Side-chain preferences of a minibinder against a Nocardioides seyonuensis acyltransferase

The surface covered by the binder was one face of a helix near the N-terminus of the target sequence, an acyltransferase from Nocardioides seonyuensis or possibly one domain of it. This face offered a strip of nonpolar side chains, including a tryptophan, bordered by arginines. The 72-residue minibinder lay against it with two helices. All structures were computed, and the effect of each change on binding was judged from a model's rating of the interface, with nothing measured.

Target sequence: MSNGVGLLRSVDRTRRRWVARIRSGGRLRVASSTVIGGTPRIMRGATLRVGERTGLGPGCRCMASVTIGDDCLISADVRFVGDDHPIHVAGRLNEAPSRFPREVVVGDDVLIGAGAIVIGPANVGTGAVIAAGAVVTGDVAPRSIVGGVPARVIGERRNP

Starting design: MTRKEQFEQIGREALREYINVILEANGAPPVTVDPADVDYSQFSDEERQMILSFYREISQPVRDQLAAEAAQ

Predicted structure:
């Protein structure tokens, strides 16, 4: 007989994962061990894939296609933004077509702090840490710690 | 497969997985049958209410999505 706390946790994680999948209209792909804190908002035409044992906090917004690897912690209110709208155009900004591709790739064992913004295209290397509130505008090296607006390297994770 | 059939299949998959989490916690083997064919007498009243509550929670978003697509 399992304990009541373990059962409640397991059904709640399963419920949140399925509700998120259904409400995202097929734009969200998760693994059986993914932990969803709340249904992400994913723009039409984009997809979000989330790996094993990764936690996705509430309030996530994807205005880019995003792949997140295994063993990550994506904190609350993280936003992934696609490519910038073209600005070096002859006409008015609102008449120029959006550029492609719109993709952010996050490796494994990555922590993205609450309220961070990642502007694609970007590769966030395995083991990286993005500090809360940071605005990332390009690639993040593996195991580096970045913070600020715009984000800069502020350290590196040490092997224990 | 129609959009309606796709959503109904997703709902059945969700419900089966939810039931199997409860079965695993009870030390029982998982089921592979359609949720409509599950023997619900094996569950406590509380467990049956949990299953029904989850079914209701996932059914409304499916209906809302189908309605939104029909309006397009």
């Amino acid at each position: 007989m399992s304990n009541g706390v373990g059962l409640l946790r397991s059904v709640d994680r399963t419920r949140r994962r399925w509700v998120a999948r259904i409400r995202s209209g097929g734009r969200l792909r998760v693994a059986s061990s993914t932990v969803i804190g709340g249904t992400p908002r994913i723009m039409r035409g984009a997809t979000l894939r989330v790996g094993e044992r990764t936690g996705l906090g509430p309030g996530c917004r994807c205005m880019a296609s995003v792949t997140i690897g295994d063993d990550c912690l994506i904190s609350a209110d993280v936003r992934f933004v696609g490519d910038d709208h073209p600005i070096h155009v002859a006409g008015r900004l609102n008449e120029a077509p959006s550029r492609f591709p719109r993709e952010v790739v996050v490796g494994d064992d990555v922590l993205i702090g609450a309220g961070a913004i990642v502007i694609g295209p970007a590769n966030v290397g395995t083991g990286a840490v993005i500090a809360a509130g940071a605005v990332v505008t390009g690639d993040v090296a593996p195991r580096s710690i970045v913070g600020g607006v715009p984000a800069r390297v502020i350290g590196e994770r040490r092997n224990p | 497969m129609t959009r309606k059939e796709q959503f109904e299949q997703i709902g059945r998959e969700a419900l089966r997985e939810y039931i199997n989490v409860i079965l695993e916690a009870n030390g029982a083997p998982p089921v592979t049958v359609d949720p409509a064919d599950v023997d619900y007498s094996q569950f406590s009243d509380e467990e049956r209410q949990m299953i029904l509550s989850f079914y209701r929670e996932i059914s409304q978003p499916v209906r809302d999505q189908l309605a939104a697509e029909a309006a397009q």

Each mutant was made from the best design so far and compared with it. All substitutions were in the binder.

The first mutant, Ile58Trp with Val62Met, ranked far lower than the starting design. Both sites lay in the binder's second helix, where Ile58 had rested against target Ile22 and Val62 had just grazed it. The mutant could not be placed reliably on the target. Two larger side chains may have crowded this spot, though their effects could not be separated.

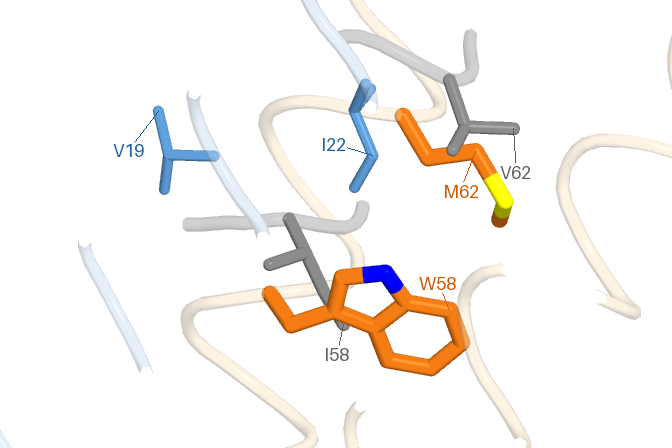
Ile58Trp and Val62Met beside target Val19 and Ile22, with old side chains in gray, new ones in orange and target residues in blue. These views use one predicted model apiece and draw its polar contacts as dashes; the text goes by what most predictions agree on, which may be fewer bonds.

Ala14Met, in the first helix, made predicted binding much weaker. The alanine had sat against target Trp18, and with methionine no convincing complex emerged. A methyl group lets a helix approach an indole ring closely, and a longer side chain probably had no room.

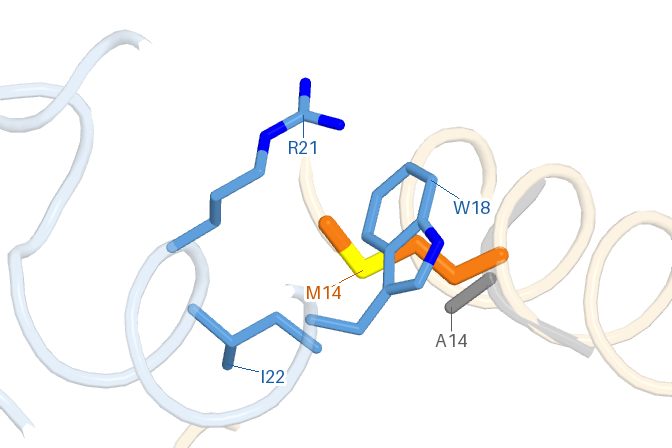
Ala14Met overlaid on the starting pose, with target Trp18, Arg21 and Ile22.

Ala14Ser with Ile22Val was far inferior by the score. Binder Ala14 had met target Trp18, while the binder's own Ile22 had only brushed target Leu7 and Val11. The mutant's position on the target was uncertain. A hydroxyl may have suited the ring face poorly, or the smaller valine may have loosened the binder's own packing.

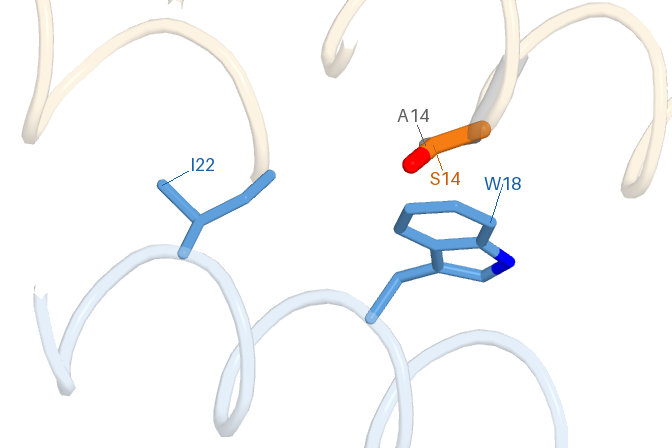
Ala14Ser superimposed on the starting pose, near target Trp18 and Ile22.

The predicted effect of Phe54Tyr was strongly negative. The phenylalanine, in the second helix, had lain against target Arg15 and Trp18, and the tyrosine version had no dependable binding mode. Its one added hydroxyl may have been costly to bury without a partner.

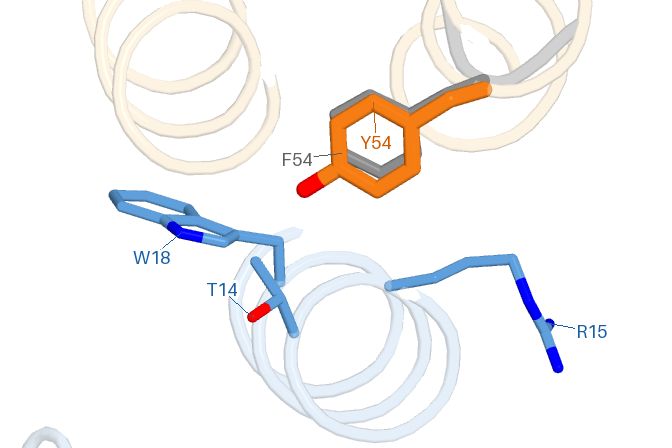
Phe54Tyr laid onto the starting pose, with target Thr14, Arg15 and Trp18.

A mutant carrying Ala14Val and Glu17Lys was predicted to bind much more weakly. Binder Glu17 had formed a salt bridge with target Arg17, hydrogen-bonded to target Trp18, and touched both that ring and target Thr14. No trustworthy new contacts were available. Lysine could have repelled the arginine and valine could have crowded the tryptophan, but neither was tested alone.

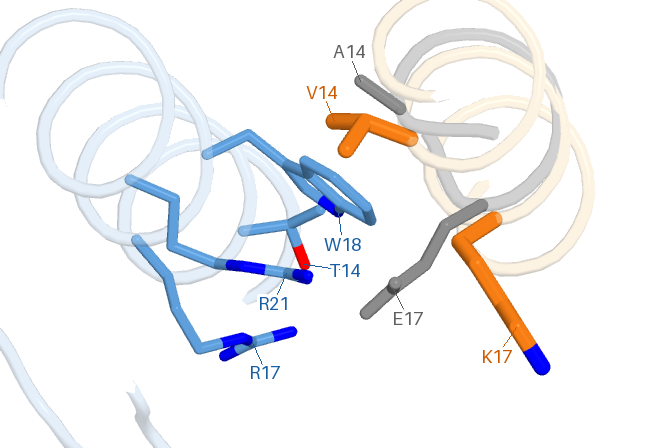
Glu17Lys and Ala14Val overlaid on the starting pose, with target Thr14, Arg17, Trp18 and Arg21.

Val21Leu ranked far lower. This first-helix valine had nestled among target Ser10, Val11 and Thr14, and the leucine mutant failed to dock convincingly. Since both side chains are nonpolar, size or shape was the likelier problem.

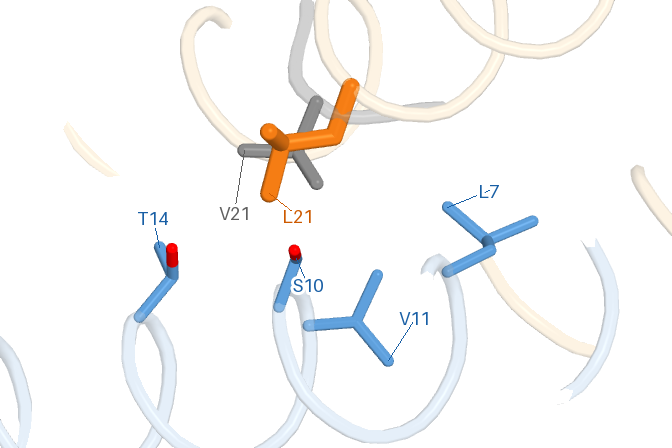
Val21Leu among target Leu7, Ser10, Val11 and Thr14.

With Glu13Leu and Glu57Trp together, predicted binding was much weaker. Binder Glu13 had touched target Trp18, and binder Glu57 had lain along target Arg15 and Val19, forming a salt bridge with the arginine. The new complex was too uncertain to interpret. Removing two acids beside an arginine-rich helix may have mattered, as may the added bulk.

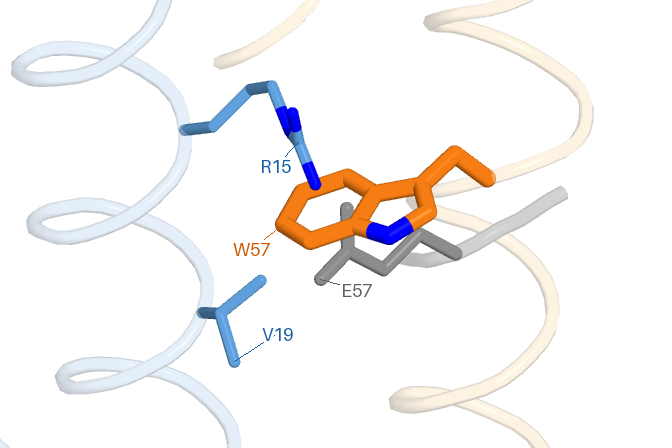
Glu57Trp next to target Arg15 and Val19.

Ile10Met with Glu17Asp was predicted to bind more tightly than the starting design. Methionine kept the isoleucine's contacts with target Trp18 and Ile22 and also reached target Arg21. The shorter aspartate still touched and hydrogen-bonded to target Trp18, but gave up target Thr14 and the salt bridge with target Arg17. Elsewhere, binder Phe7 met target Gly25, binder Pro61 met target Ile22, and binder Gln65 hydrogen-bonded to the backbone of target Arg23, while binder Val21 lost target Thr14. Closer fitting around the end of the target helix may have outweighed the losses, though neither substitution could be credited alone. Both were carried forward in the new best design so far.

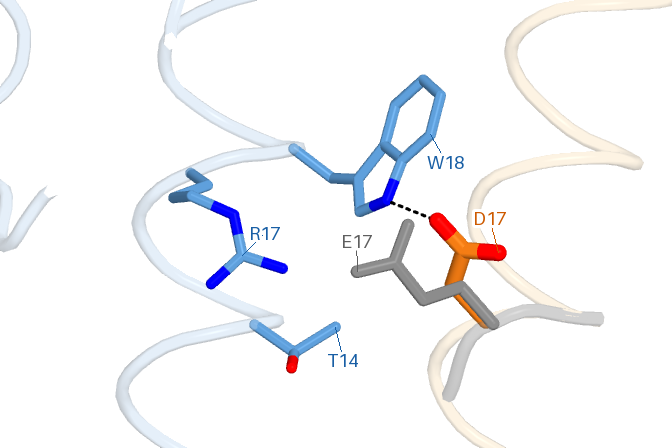
Glu17Asp with target Thr14, Arg17 and Trp18.

Adding Asn26Asp and Gln65Leu to that design had a strongly negative predicted effect. Binder Asn26 had made no lasting target contact, whereas binder Gln65 had touched target Gly25 and bonded to the backbone of target Arg23. The mutant had no reliable placement. Leucine's side chain cannot make that hydrogen bond, which offered one explanation, although the new charge at position 26 could also have contributed.

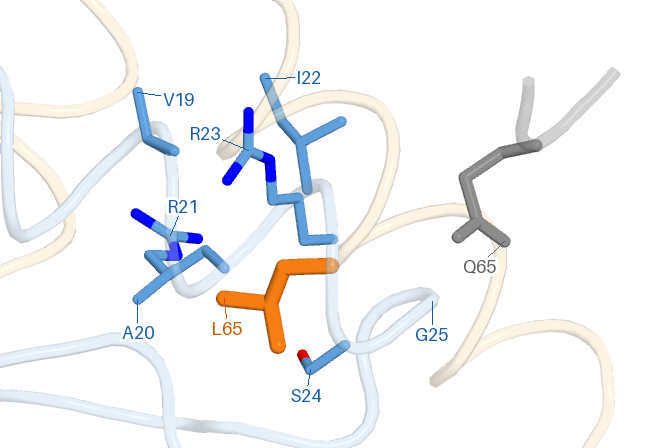
Gln65Leu laid onto the earlier design's pose, beside the target stretch from Val19 to Gly25.

Met10Arg was far inferior by the score. Methionine had fitted against target Trp18, Arg21 and Ile22, and arginine exchanged these contacts for a positive charge close to target Arg21. Binder Phe7 also lost target Gly25, and binder Pro61 and Val62 lost target Ile22. Repulsion and lost packing probably outweighed the contacts regained by binder Val21 and Phe54.

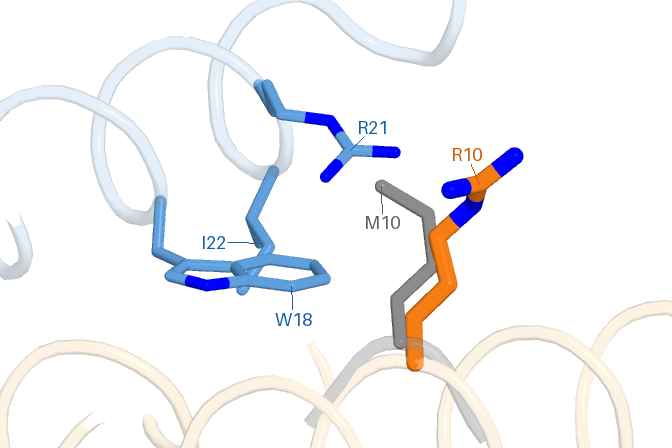
Met10Arg facing target Trp18, Arg21 and Ile22.

Ala25Tyr left predicted binding about the same and was not kept. The alanine, late in the first helix, had touched target Leu7 and made a backbone hydrogen bond to target Asn3. Tyrosine lacked that bond but touched target Gly6 as well as Leu7. This edge of the interface apparently had room for a ring, with no net benefit.

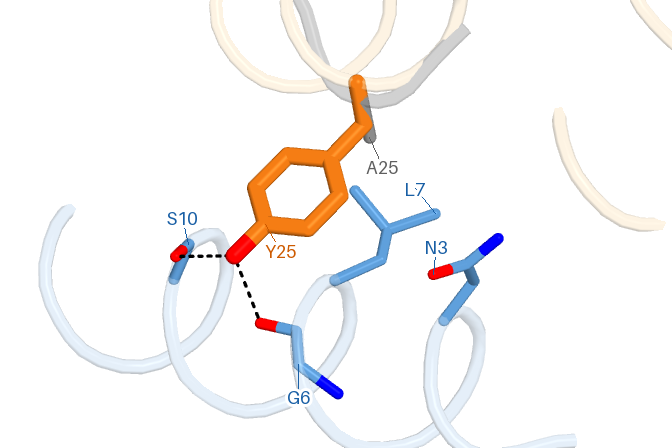
Ala25Tyr near target Asn3, Gly6, Leu7 and Ser10.

Val21Tyr ranked far lower than the best design so far. Valine had contacted target Ser10 and Val11, and with tyrosine the binder found no well-defined position. Together with the leucine result, this suggested a space too tight for larger side chains.

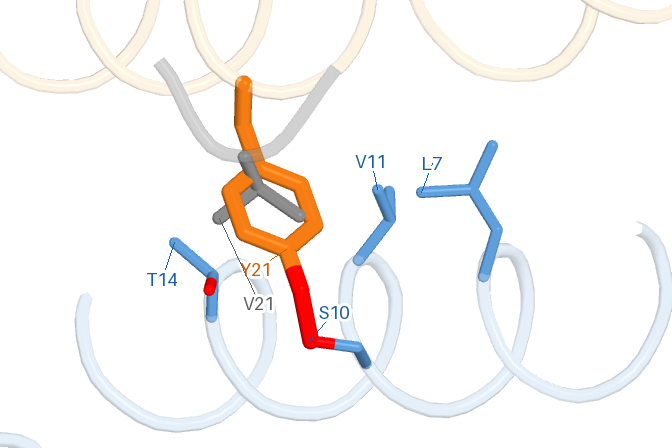
Val21Tyr with target Leu7, Ser10, Val11 and Thr14.

Predicted binding was stronger with Pro61Glu, and this mutant became the best design so far. The proline, in the second helix, had leaned on target Ile22 and Arg23. Glutamate instead touched target Val19 and formed a salt bridge with target Arg23. Binder Phe7, Ile58 and Gln65 gained packing with target Ile22, Trp18 and Arg23, respectively, while binder Glu57 lost target Val19 and Gln65 lost its hydrogen bond to the target backbone. The charge pairing plausibly helped, and removing a proline may also have eased the helix.

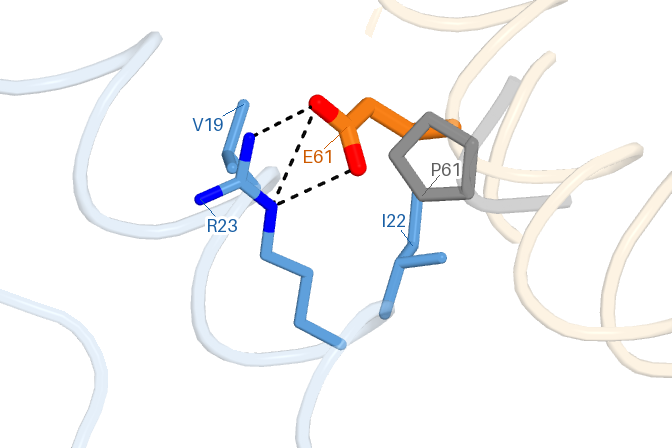
Pro61Glu beside target Val19, Ile22 and Arg23.

The combination of Glu57Tyr and Ile58Phe was predicted to bind much more weakly than that design. Tyrosine touched target Arg15 and Val19 but lost the salt bridge to the arginine, and phenylalanine met target Trp18 and Ile22 just as isoleucine had. Binder Arg3 came near the like-charged target Arg27, while binder Asp17 gained a salt bridge with target Arg17. These mixed changes did not clearly explain so large a drop.

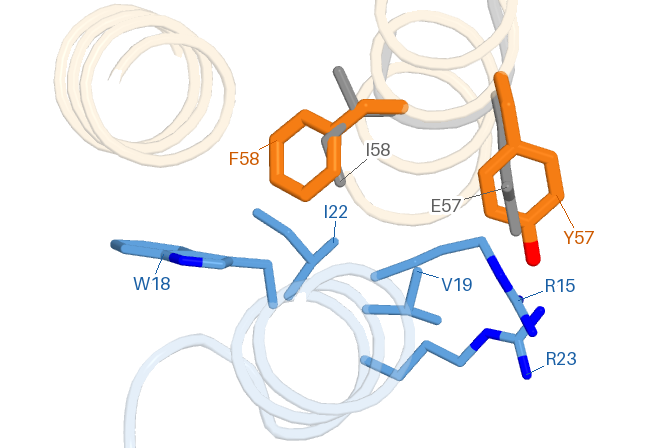
Ile58Phe and Glu57Tyr with target Arg15, Trp18, Val19, Ile22 and Arg23.

Phe54Asp had a large negative predicted effect. The ring had rested on target Arg15, whereas aspartate scarcely reached that residue or target Val11. Binder Tyr18 shifted from target Val11 to Thr14 and Arg15, and binder Ala25 lost target Leu7. The short acid formed no salt bridge, and the position seemed to need the nonpolar surface of the ring.

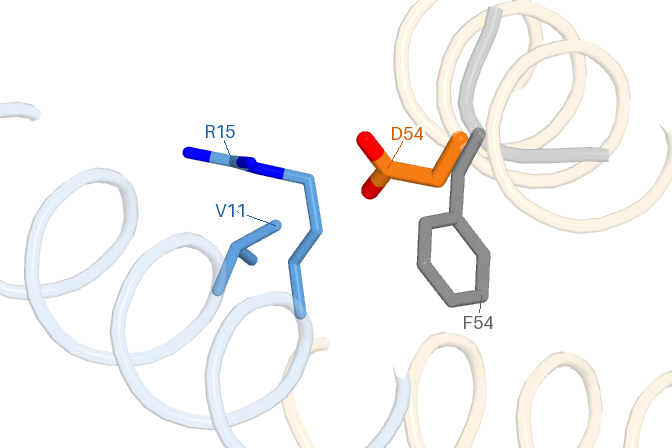
Phe54Asp near target Val11 and Arg15.

Glu57Gln ranked about level with the best design so far and was not adopted. Glutamine stayed against target Arg15 without the salt bridge, suggesting that this charge pair contributed little. Its loss alone was therefore unlikely to explain the two double mutants with aromatic residues at this position.

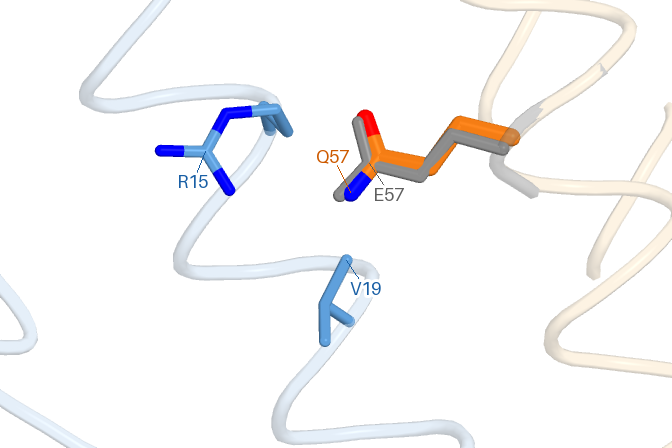
Glu57Gln alongside target Arg15 and Val19.

The predicted effect of Glu13Asp was roughly neutral, so glutamate was retained. Both acids touched target Trp18 from the first helix, and the contact apparently tolerated a side chain shorter by one methylene.

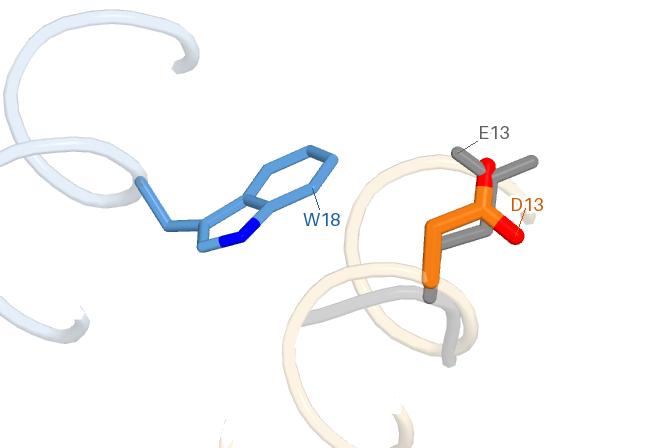
Glu13Asp next to target Trp18.

The best design overall carried Ile10Met, Glu17Asp and Pro61Glu. It ranked far higher than the starting design, and its interface was predicted with confidence.

Final design: MTRKEQFEQMGREALRDYINVILEANGAPPVTVDPADVDYSQFSDEERQMILSFYREISQEVRDQLAAEAAQ

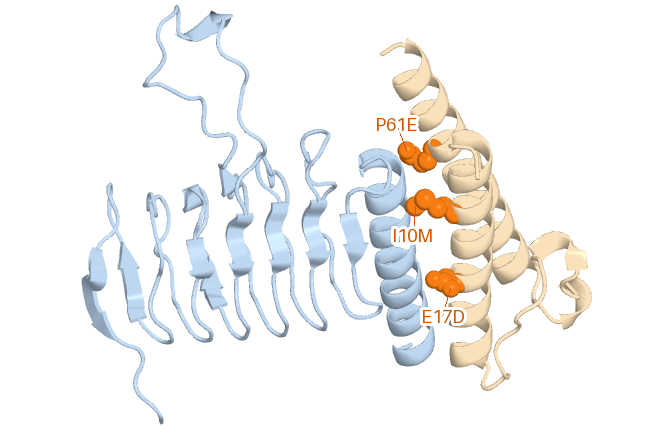
The whole final complex, with the target in pale blue, the binder in pale orange and side chains that differ from the start as orange spheres.

The predictions favored a binder that enclosed target Trp18 and Ile22 with closely fitting nonpolar side chains: a flexible methionine at binder position 10, a small alanine at 14 and isoleucine at 58. An aspartate at 17 supplied a hydrogen bond to the tryptophan, though its benefit was seen only together with the methionine. Further along the interface, they favored a compact valine at binder position 21 against target Ser10 and Val11, and phenylalanine at 54 against target Arg15. Glutamate at 61, within reach of target Arg23, was the one substitution that helped on its own. Binder positions 13, 25 and 57 tolerated aspartate, tyrosine and glutamine, respectively. The predictions argued against extra bulk at 14 or 21, a hydroxyl or acid at 54, and a positive charge at 10. Aromatic residues at 57 or 58, lysine at 17 and leucine at 65 were also disfavored, but on the weaker evidence of double mutants.